# Side-chain replacements in a minibinder against a helix-turn-helix protein

Our target is a helix-turn-helix domain protein from Desulfocurvibacter africanus.

Target sequence: MSAPTTKHQVVEHEGKTLYVLVPVEEYRELERLRAGEEPTYPHEVVERLTEGKSLVRAWREYRGLTQEDMATRLGITIPAYQRMEQPGRNLRLGTLKRLAKALEVRVDHLILDDDEDEDAA

Starting binder: MSENELSGGARGILRMIYHQIRILYRNGYYSKRLVDKAKKYVEKKLSKEKNKKAIEILKKFIKLLDVMLKVVENPDPKYKEEVERLLEELKKML

In silico complex, binder last:
């Protein structure tokens, strides 16, 4: 089951890769590249946004997932998921990471422009 | 004073609208139909809004969307520059 050793070490559980260890210099370069590139969105996602739907909801509908599907993937109740999907919610990064995994998208596809840390004085 | 102060919930909704319009504009594939849909949504929010600061912001979103309609019809650099100016102003207000 072991993957060949490459330039990155991995953390596995039950034969599945959970984490990839990235050297800090490489991580910093990835963050610099990400900060200079805005994500692109499928037309269908953009259309749902113009209807006032939250970004999370727009992606869920794009994936053809029900709220029950998302709640199951996240291991939470349907009402708890519904609160995460409400328009205008300011979700913590940890929650956004879980949502991104469940929606099979990158975290930066769910991040709103309110993280001004990239603006750096 | 209180009429010029945004609640956390109202600010969250306004920031969501800002991000949606920015995504629409930056994505490069927006049409009159999509801009009109966004405008209808913002107009609905404006019709229900009572906070003066929120009203000011929503009106500026409508102005932004109107300039985007001009870009759709005529991609003159002056209209694109105005879109960028309005986006920057809105960012500072939110």
């Amino acid at each position: 089951m072991s993957a060949p050793t490459t330039k990155h070490q991995v953390v596995e559980h039950e034969g599945k890769t959970l984490y990839v260890l990235v050297p800090v210099e490489e991580y910093r370069e990835l963050e610099r590249l990400r900060a200079g590139e805005e994500p692109t969105y499928p037309h269908e996602v953009v259309e749902r946004l113009t209807e006032g739907k939250s970004l999370v909801r727009a992606w869920r509908e794009y994936r053809g997932l029900t709220q029950e599907d998302m709640a199951t993937r996240l291991g939470i109740t349907i009402p708890a998921y519904q609160r995460m999907e409400q328009p205008g919610r300011n979700l913590r990064l940890g929650t956004l990471k879980r949502l991104a995994k469940a929606l099979e998208v990158r975290v930066d596809h769910l991040i709103l422009d309110d993280d001004e840390d990239e603006d750096a004085a | 004073m209180s009429e010029n102060e945004l609640s956390g919930g109202a600010r969250g909704i306004l920031r969501m609208i800002y991000h949606q319009i920015r995504i629409l504009y930056r994505n490069g594939y927006y049409s009159k139909r999509l801009v009109d849909k966004a405008k209808k949504y913002v107009e609905k929010k404006l019709s229900k809004e009572k906070n003066k600061k929120a009203i000011e912001i929503l009106k500026k979103f409508i102005k932004l969307l109107d300039v985007m309609l001009k870009v759709v019809e005529n991609p003159d650099p002056k209209y694109k520059e105005e879109v960028e100016r309005l986006l920057e102003e809105l960012k500072k207000m939110l």

The structures and outcomes we discuss are all computed predictions, with no binding measurements behind them.

## Ile23Tyr

We begin with Ile23Tyr in the binder's first helix, and it ranks far worse. Isoleucine rests against the target's Tyr41 and Leu49. A tyrosine ring may be too bulky there, but the variant cannot be placed reliably on the target, so that is only an inference. The starting binder remains our working design.

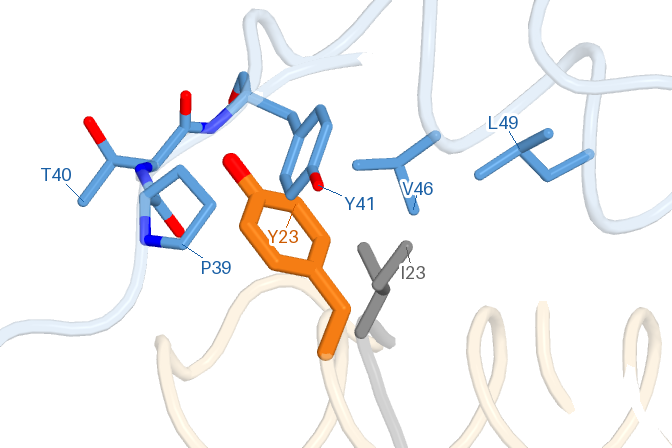
Ile23Tyr overlaid on the earlier pose, with the old side chain gray, the new one orange, and target residues, including Tyr41 and Leu49, blue. Dashes in these pictures mark polar contacts in a single prediction; the text follows the consensus of the predictions, so the two can differ.

## Ile23Lys

At the same position, Ile23Lys gives a much lower predicted affinity. Again there is no dependable bound structure to inspect. Presumably the greasy surface of target Tyr41 and Leu49 offers little to repay burying a charge. We keep isoleucine.

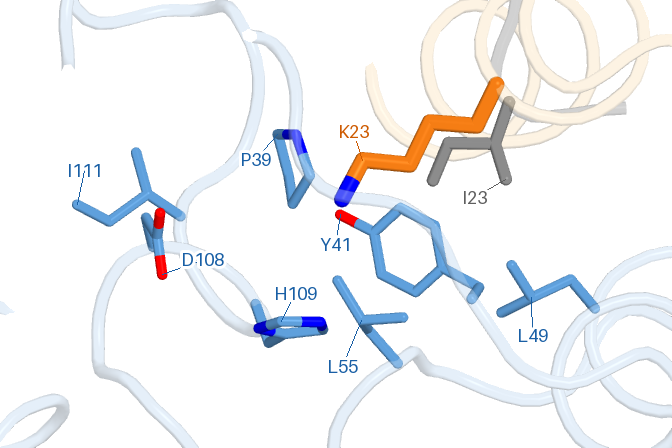
Ile23Lys overlaid on the earlier pose, near target Tyr41, Leu49 and Leu55.

## Ala38Met

Over in the second helix, Ala38Met is expected to help. Both side chains touch target Thr50, but the longer methionine probably fills the space better. Binder Leu34 now reaches that threonine too, and binder Asn27 settles against target Tyr41, although binder Arg22 loses its salt bridge to target Asp113. This becomes the working design.

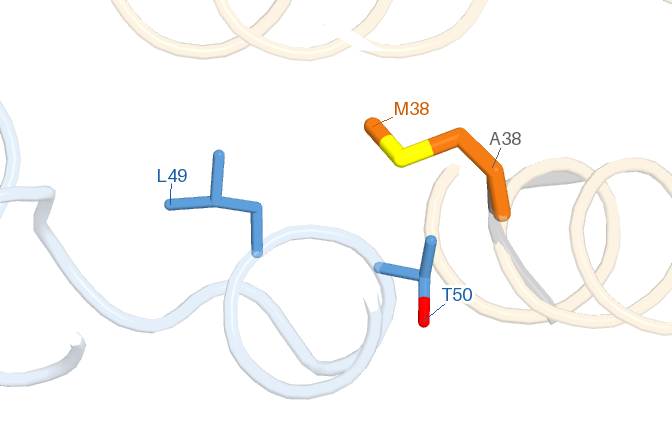
Ala38Met beside target Leu49 and Thr50.

## Arg33Met

Staying in that helix, we try Arg33Met, and the predicted effect is negative. Arginine forms a salt bridge with target Glu47, whereas the uncharged methionine finds no lasting partner. The lost charge pair is a plausible cause, at least in this version of the binder. Arginine stays.

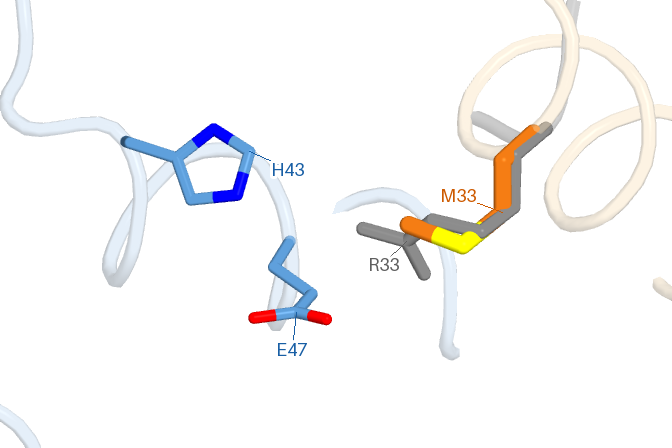
Arg33Met with target His43 and Glu47.

## Gln20Ile and Arg22Tyr

Two first-helix replacements, Gln20Ile and Arg22Tyr, together rank worse. Isoleucine still touches target Leu49 but cannot make glutamine's hydrogen bond to the backbone of target Lys53. Tyrosine only grazes target Glu38, where arginine had a salt bridge. Binder Ile23 also loses touch with target Leu49. Either replacement could be responsible, and we adopt neither.

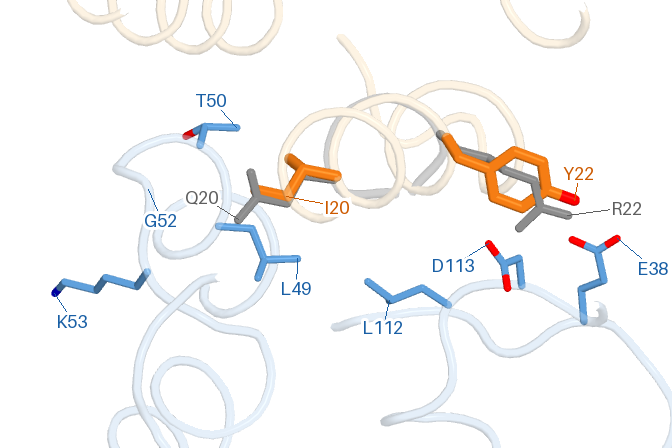
Gln20Ile and Arg22Tyr near target Glu38, Leu49 and Lys53.

## Met16Asn and His19Gly

With Met16Asn and His19Gly, also in the first helix, predicted affinity is far lower. Methionine lies against the target's loop at Pro87 and Gly88, while asparagine contacts target Leu112 instead. Histidine both leans on Leu112 and hydrogen-bonds to its backbone, while glycine hardly reaches it and may also loosen the helix. We discard the pair without knowing how the cost divides.

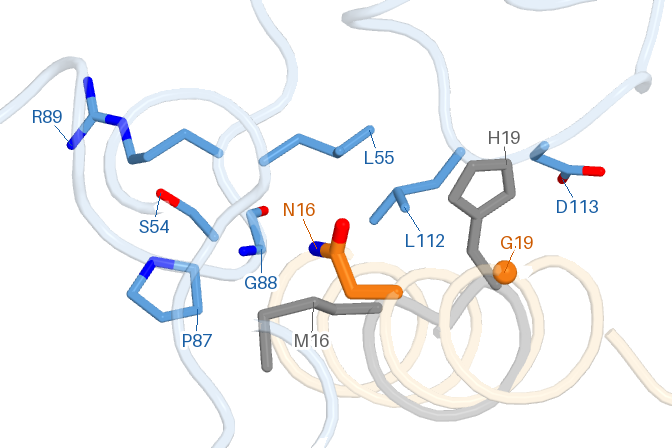
Met16Asn and His19Gly with target Pro87, Gly88 and Leu112.

## Leu34Ile and Lys91Leu

Combining Leu34Ile in the second helix with Lys91Leu in the fourth is expected to hurt a great deal. Binder Leu34 sits against target His43, Glu47 and Thr50; isoleucine, which branches closer to the backbone, merely brushes that helix. Position 91 gives up a faint contact with target Asp113. Poorer packing at 34 seems the likelier cause, though the pair cannot prove it. Both are left behind.

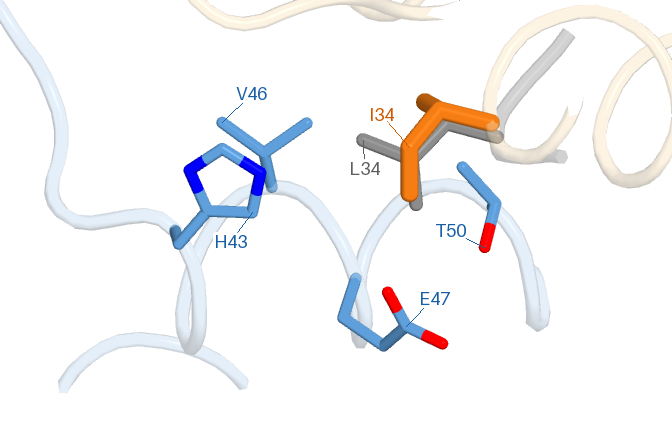
Leu34Ile facing target His43, Val46, Glu47 and Thr50.

## Ile23Leu and Tyr29Leu

The variant carrying Ile23Leu and, in the loop after the first helix, Tyr29Leu ranks far worse. Leucine at 23 keeps target Tyr41 but loses Leu49 and Leu55, while position 29 shifts from target His43 to Tyr41 and Val46. The salt bridge from binder Arg22 to target Glu38 disappears, as do binder Asn27's contacts with target Tyr41. Shape may matter here as well as hydrophobicity. The working design stands.

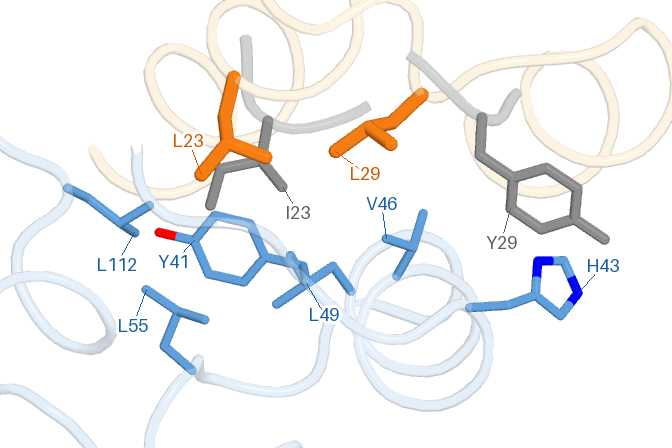
Ile23Leu and Tyr29Leu among target Tyr41, His43, Val46, Leu49 and Leu55.

## Met16Thr

On its own, Met16Thr leaves predicted affinity about the same. Methionine's packing against target Pro87 and Gly88 gives way to a hydrogen bond with the Gly88 backbone. One interaction may compensate for the other, so this loop does not seem to demand a long hydrophobic partner. We retain methionine.

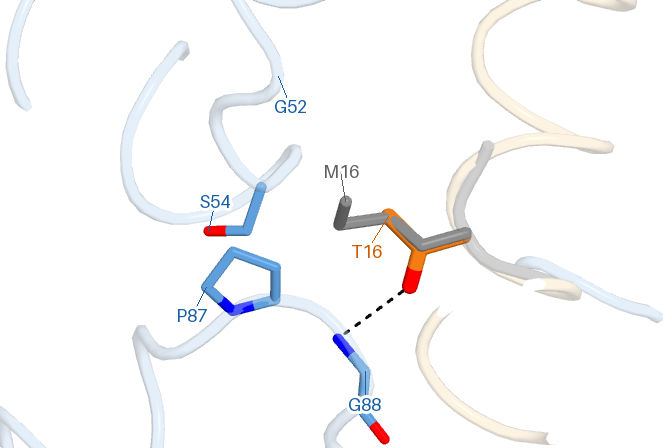
Met16Thr next to target Pro87 and Gly88.

## His19Gln

For His19Gln, the predicted effect is neutral. Glutamine still lies against target Leu112 but lacks histidine's hydrogen bond to its backbone. That bond appears dispensable, at least while a side chain covers the leucine. Histidine remains in place.

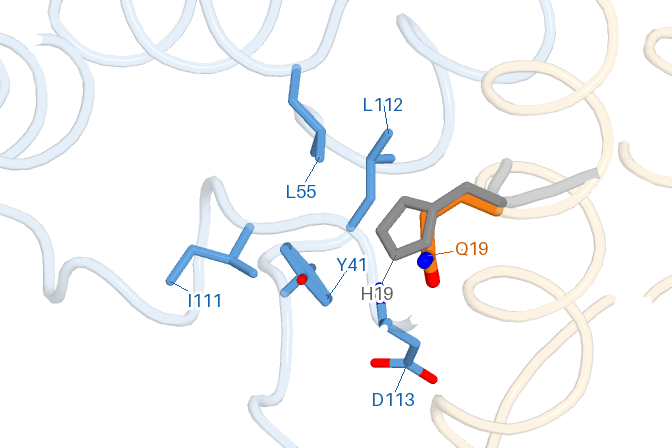
His19Gln near target Leu112 and Asp113.

## Asn27Ser and Lys37Gln

Now we pair Asn27Ser in the first helix with Lys37Gln in the second, and the variant ranks better. Serine gives up asparagine's packing and backbone hydrogen bond at target Tyr41 and just skims Val46. Glutamine trades lysine's salt bridges with target Glu47 and Glu51 for a hydrogen bond and packing at Thr50.

Exposed salt bridges often contribute little, because water competes for the charges. Even so, the contacts do not clearly explain the gain. Both replacements enter the working design.

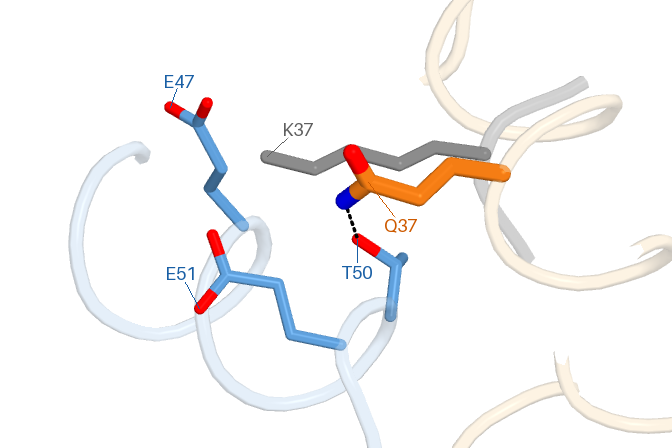
Lys37Gln with target Glu47, Thr50 and Glu51.

## Ile13Leu

Early in the first helix, Ile13Leu makes no real difference to the ranking. Isoleucine rests on target Pro87, whereas leucine makes only glancing contact with Pro87 and Gly88. Elsewhere, binder Lys91 gains a salt bridge to target Asp113. Close packing at position 13 may count for little, and we stay with isoleucine.

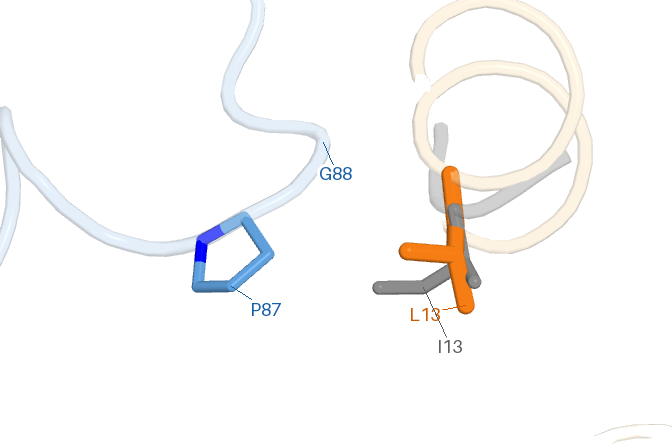
Ile13Leu beside target Pro87 and Gly88.

## Arg33Leu and Lys91Arg

Predicted affinity is essentially unchanged by Arg33Leu with Lys91Arg. Position 33 loses its salt bridge to target Glu47, and position 91 exchanges one with target Asp115 for a light touch on Asp114. Binder Tyr29 gains contact with target Val46, which might offset these losses. So the cost we saw with Arg33Met seems to depend on the substitute or its surroundings. Neither replacement is kept.

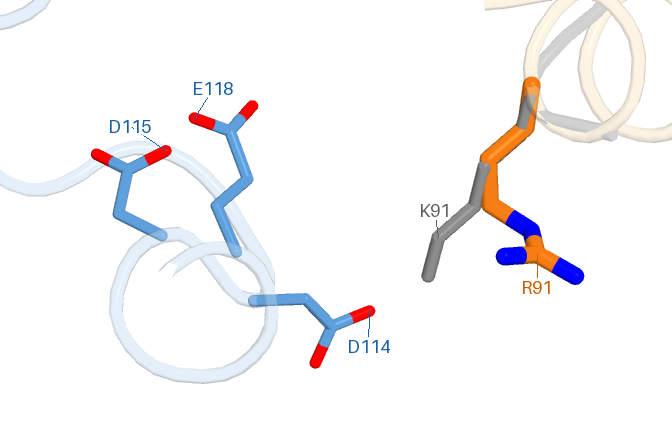
Lys91Arg near target Asp114, Asp115 and Glu118.

## Gln20Asn

Gln20Asn shortens a first-helix side chain by one carbon, and predicted affinity is higher. Both amides hydrogen-bond to the backbone of target Leu49 and Lys53 and touch Leu49. Nearby, binder Met16 exchanges target Gly88 for Ser54, and binder His19 loses its hydrogen bond to target Leu112. These contacts offer no obvious explanation, though a shorter side chain may sacrifice less freedom to make the same bonds. We carry Asn20 forward.

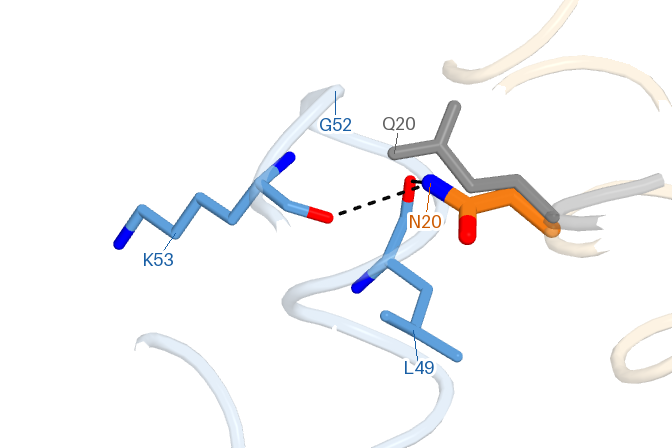
Gln20Asn with target Leu49, Gly52 and Lys53.

## Tyr29Met

In the binder's loop, Tyr29Met ranks level with the working design. Tyrosine covers target Pro42 and His43, and methionine covers His43 and Val46. This looks like an even exchange of packing, with no special need for a ring. Tyrosine stays.

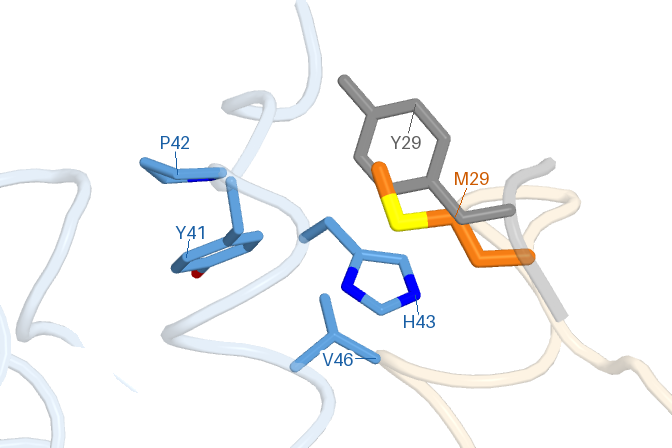
Tyr29Met against target Pro42, His43 and Val46.

## Asn20Asp and Tyr41Val

Taken together, Asn20Asp and Tyr41Val, the latter in the binder's second helix, have a negative predicted effect. Aspartate still touches target Leu49 but loses the backbone hydrogen bonds to Leu49 and Lys53, probably because its charged side chain has no hydrogen to donate. Valine keeps target Glu51 but falls short of Gly52. Either loss could matter, and we set both replacements aside.

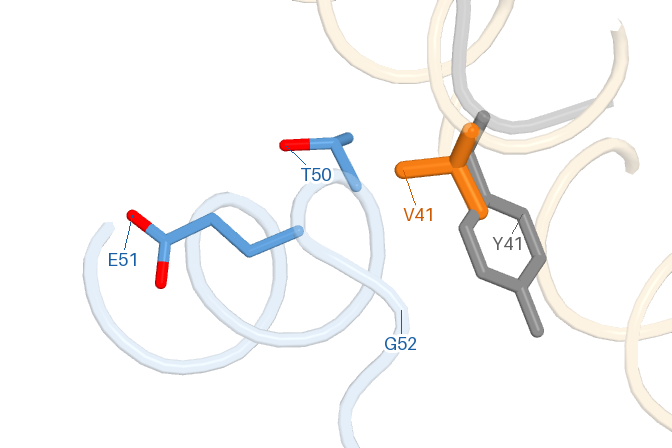
Binder Tyr41Val near target Thr50, Glu51 and Gly52.

## Gln37Lys

Restoring lysine with Gln37Lys is expected neither to help nor to hurt. Salt bridges to target Glu47 and Glu51 return, replacing glutamine's hydrogen bonds to Thr50 and the Glu47 backbone. This hints that binder Ser27 contributed to the earlier paired gain, although position 20 has changed since then. We keep glutamine.

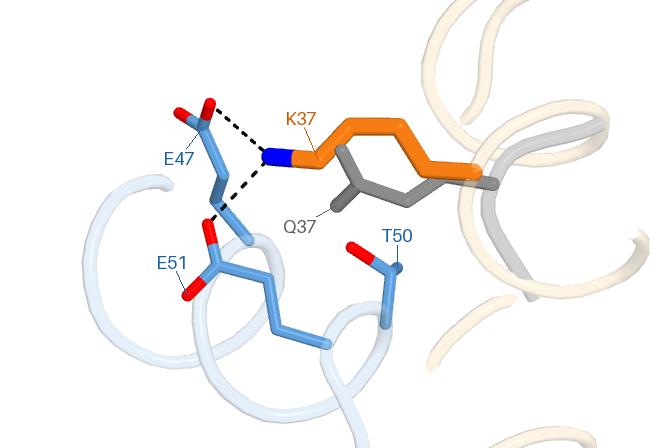
Gln37Lys facing target Glu47, Thr50 and Glu51.

## Ile13Leu with Asn20 in place

We revisit Ile13Leu in the current working design, and it ranks about the same. Packing on target Pro87 again loosens to a slight touch on Pro87 and Gly88, this time with nothing gained elsewhere. That supports the idea that this contact is forgiving. Isoleucine is retained.

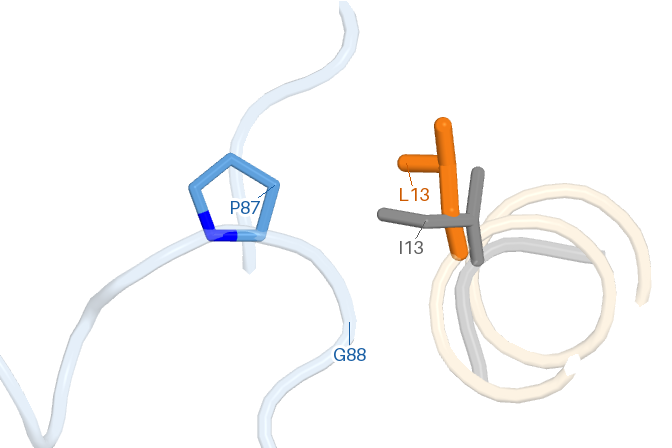
Ile13Leu with target Pro87 and Gly88.

## Met38Leu

With Met38Leu, predicted affinity holds steady. Leucine meets target Thr50 just as methionine does, and binder Leu34 regains contact with that threonine. Alongside Ala38Met, this suggests that the position benefits from nonpolar bulk, which either side chain supplies. Methionine stays.

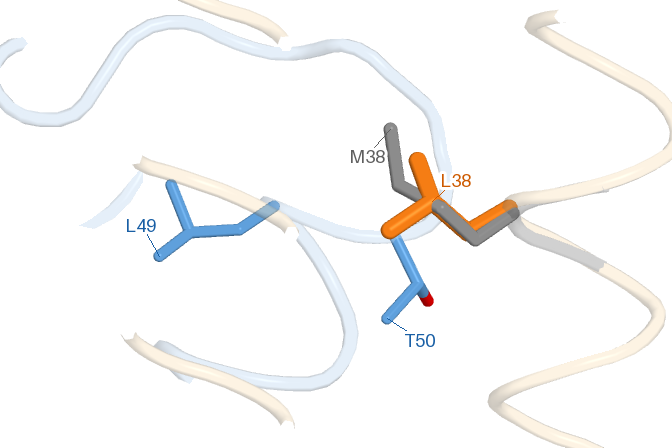
Met38Leu near target Leu49 and Thr50, with the earlier binder overlaid on the new pose.

## Ala38Met, Asn27Ser, Lys37Gln and Gln20Asn together

Our best design carries these four replacements. It ranks far better than the starting binder, and its interface is predicted with confidence.

Final binder: MSENELSGGARGILRMIYHNIRILYRSGYYSKRLVDQMKKYVEKKLSKEKNKKAIEILKKFIKLLDVMLKVVENPDPKYKEEVERLLEELKKML

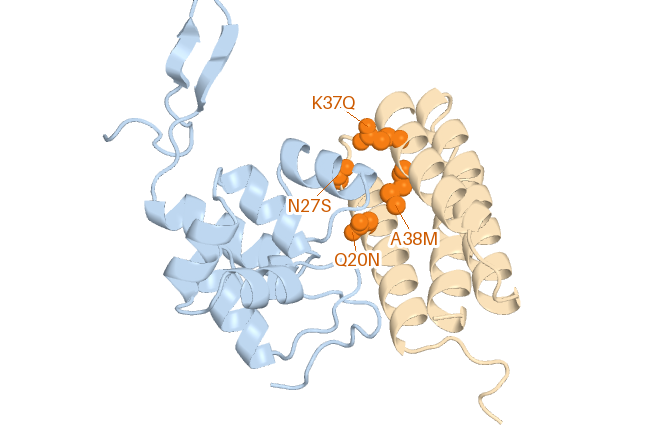
The whole final complex, with the target pale blue, the binder pale orange, and side chains that differ from the start as orange spheres.

So what does this target want? In the binder's first helix, the predictions favor isoleucine at 23, against target Tyr41, Leu49 and Leu55. At 20 they favor a neutral amide, preferably asparagine, bonding to the target backbone at Leu49 and Lys53. In the second helix, they favor methionine or leucine at 38, over target Thr50. Serine at 27 and glutamine at 37 are favored as a pair, although lysine later does as well at 37.

Paired replacements argue, less directly, for keeping binder Arg22 opposite target Glu38, binder Leu34 and Tyr41 along the target surface from His43 to Gly52, and a side chain at 19 that covers target Leu112. Binder positions 13, 16 and 29 allow some variation.

The clearest things to avoid are tyrosine and lysine at binder position 23. The predictions also disfavor methionine in place of binder Arg33, and combinations that remove the amide at 20, put glycine at 19, or alter the branching at 23 or 34.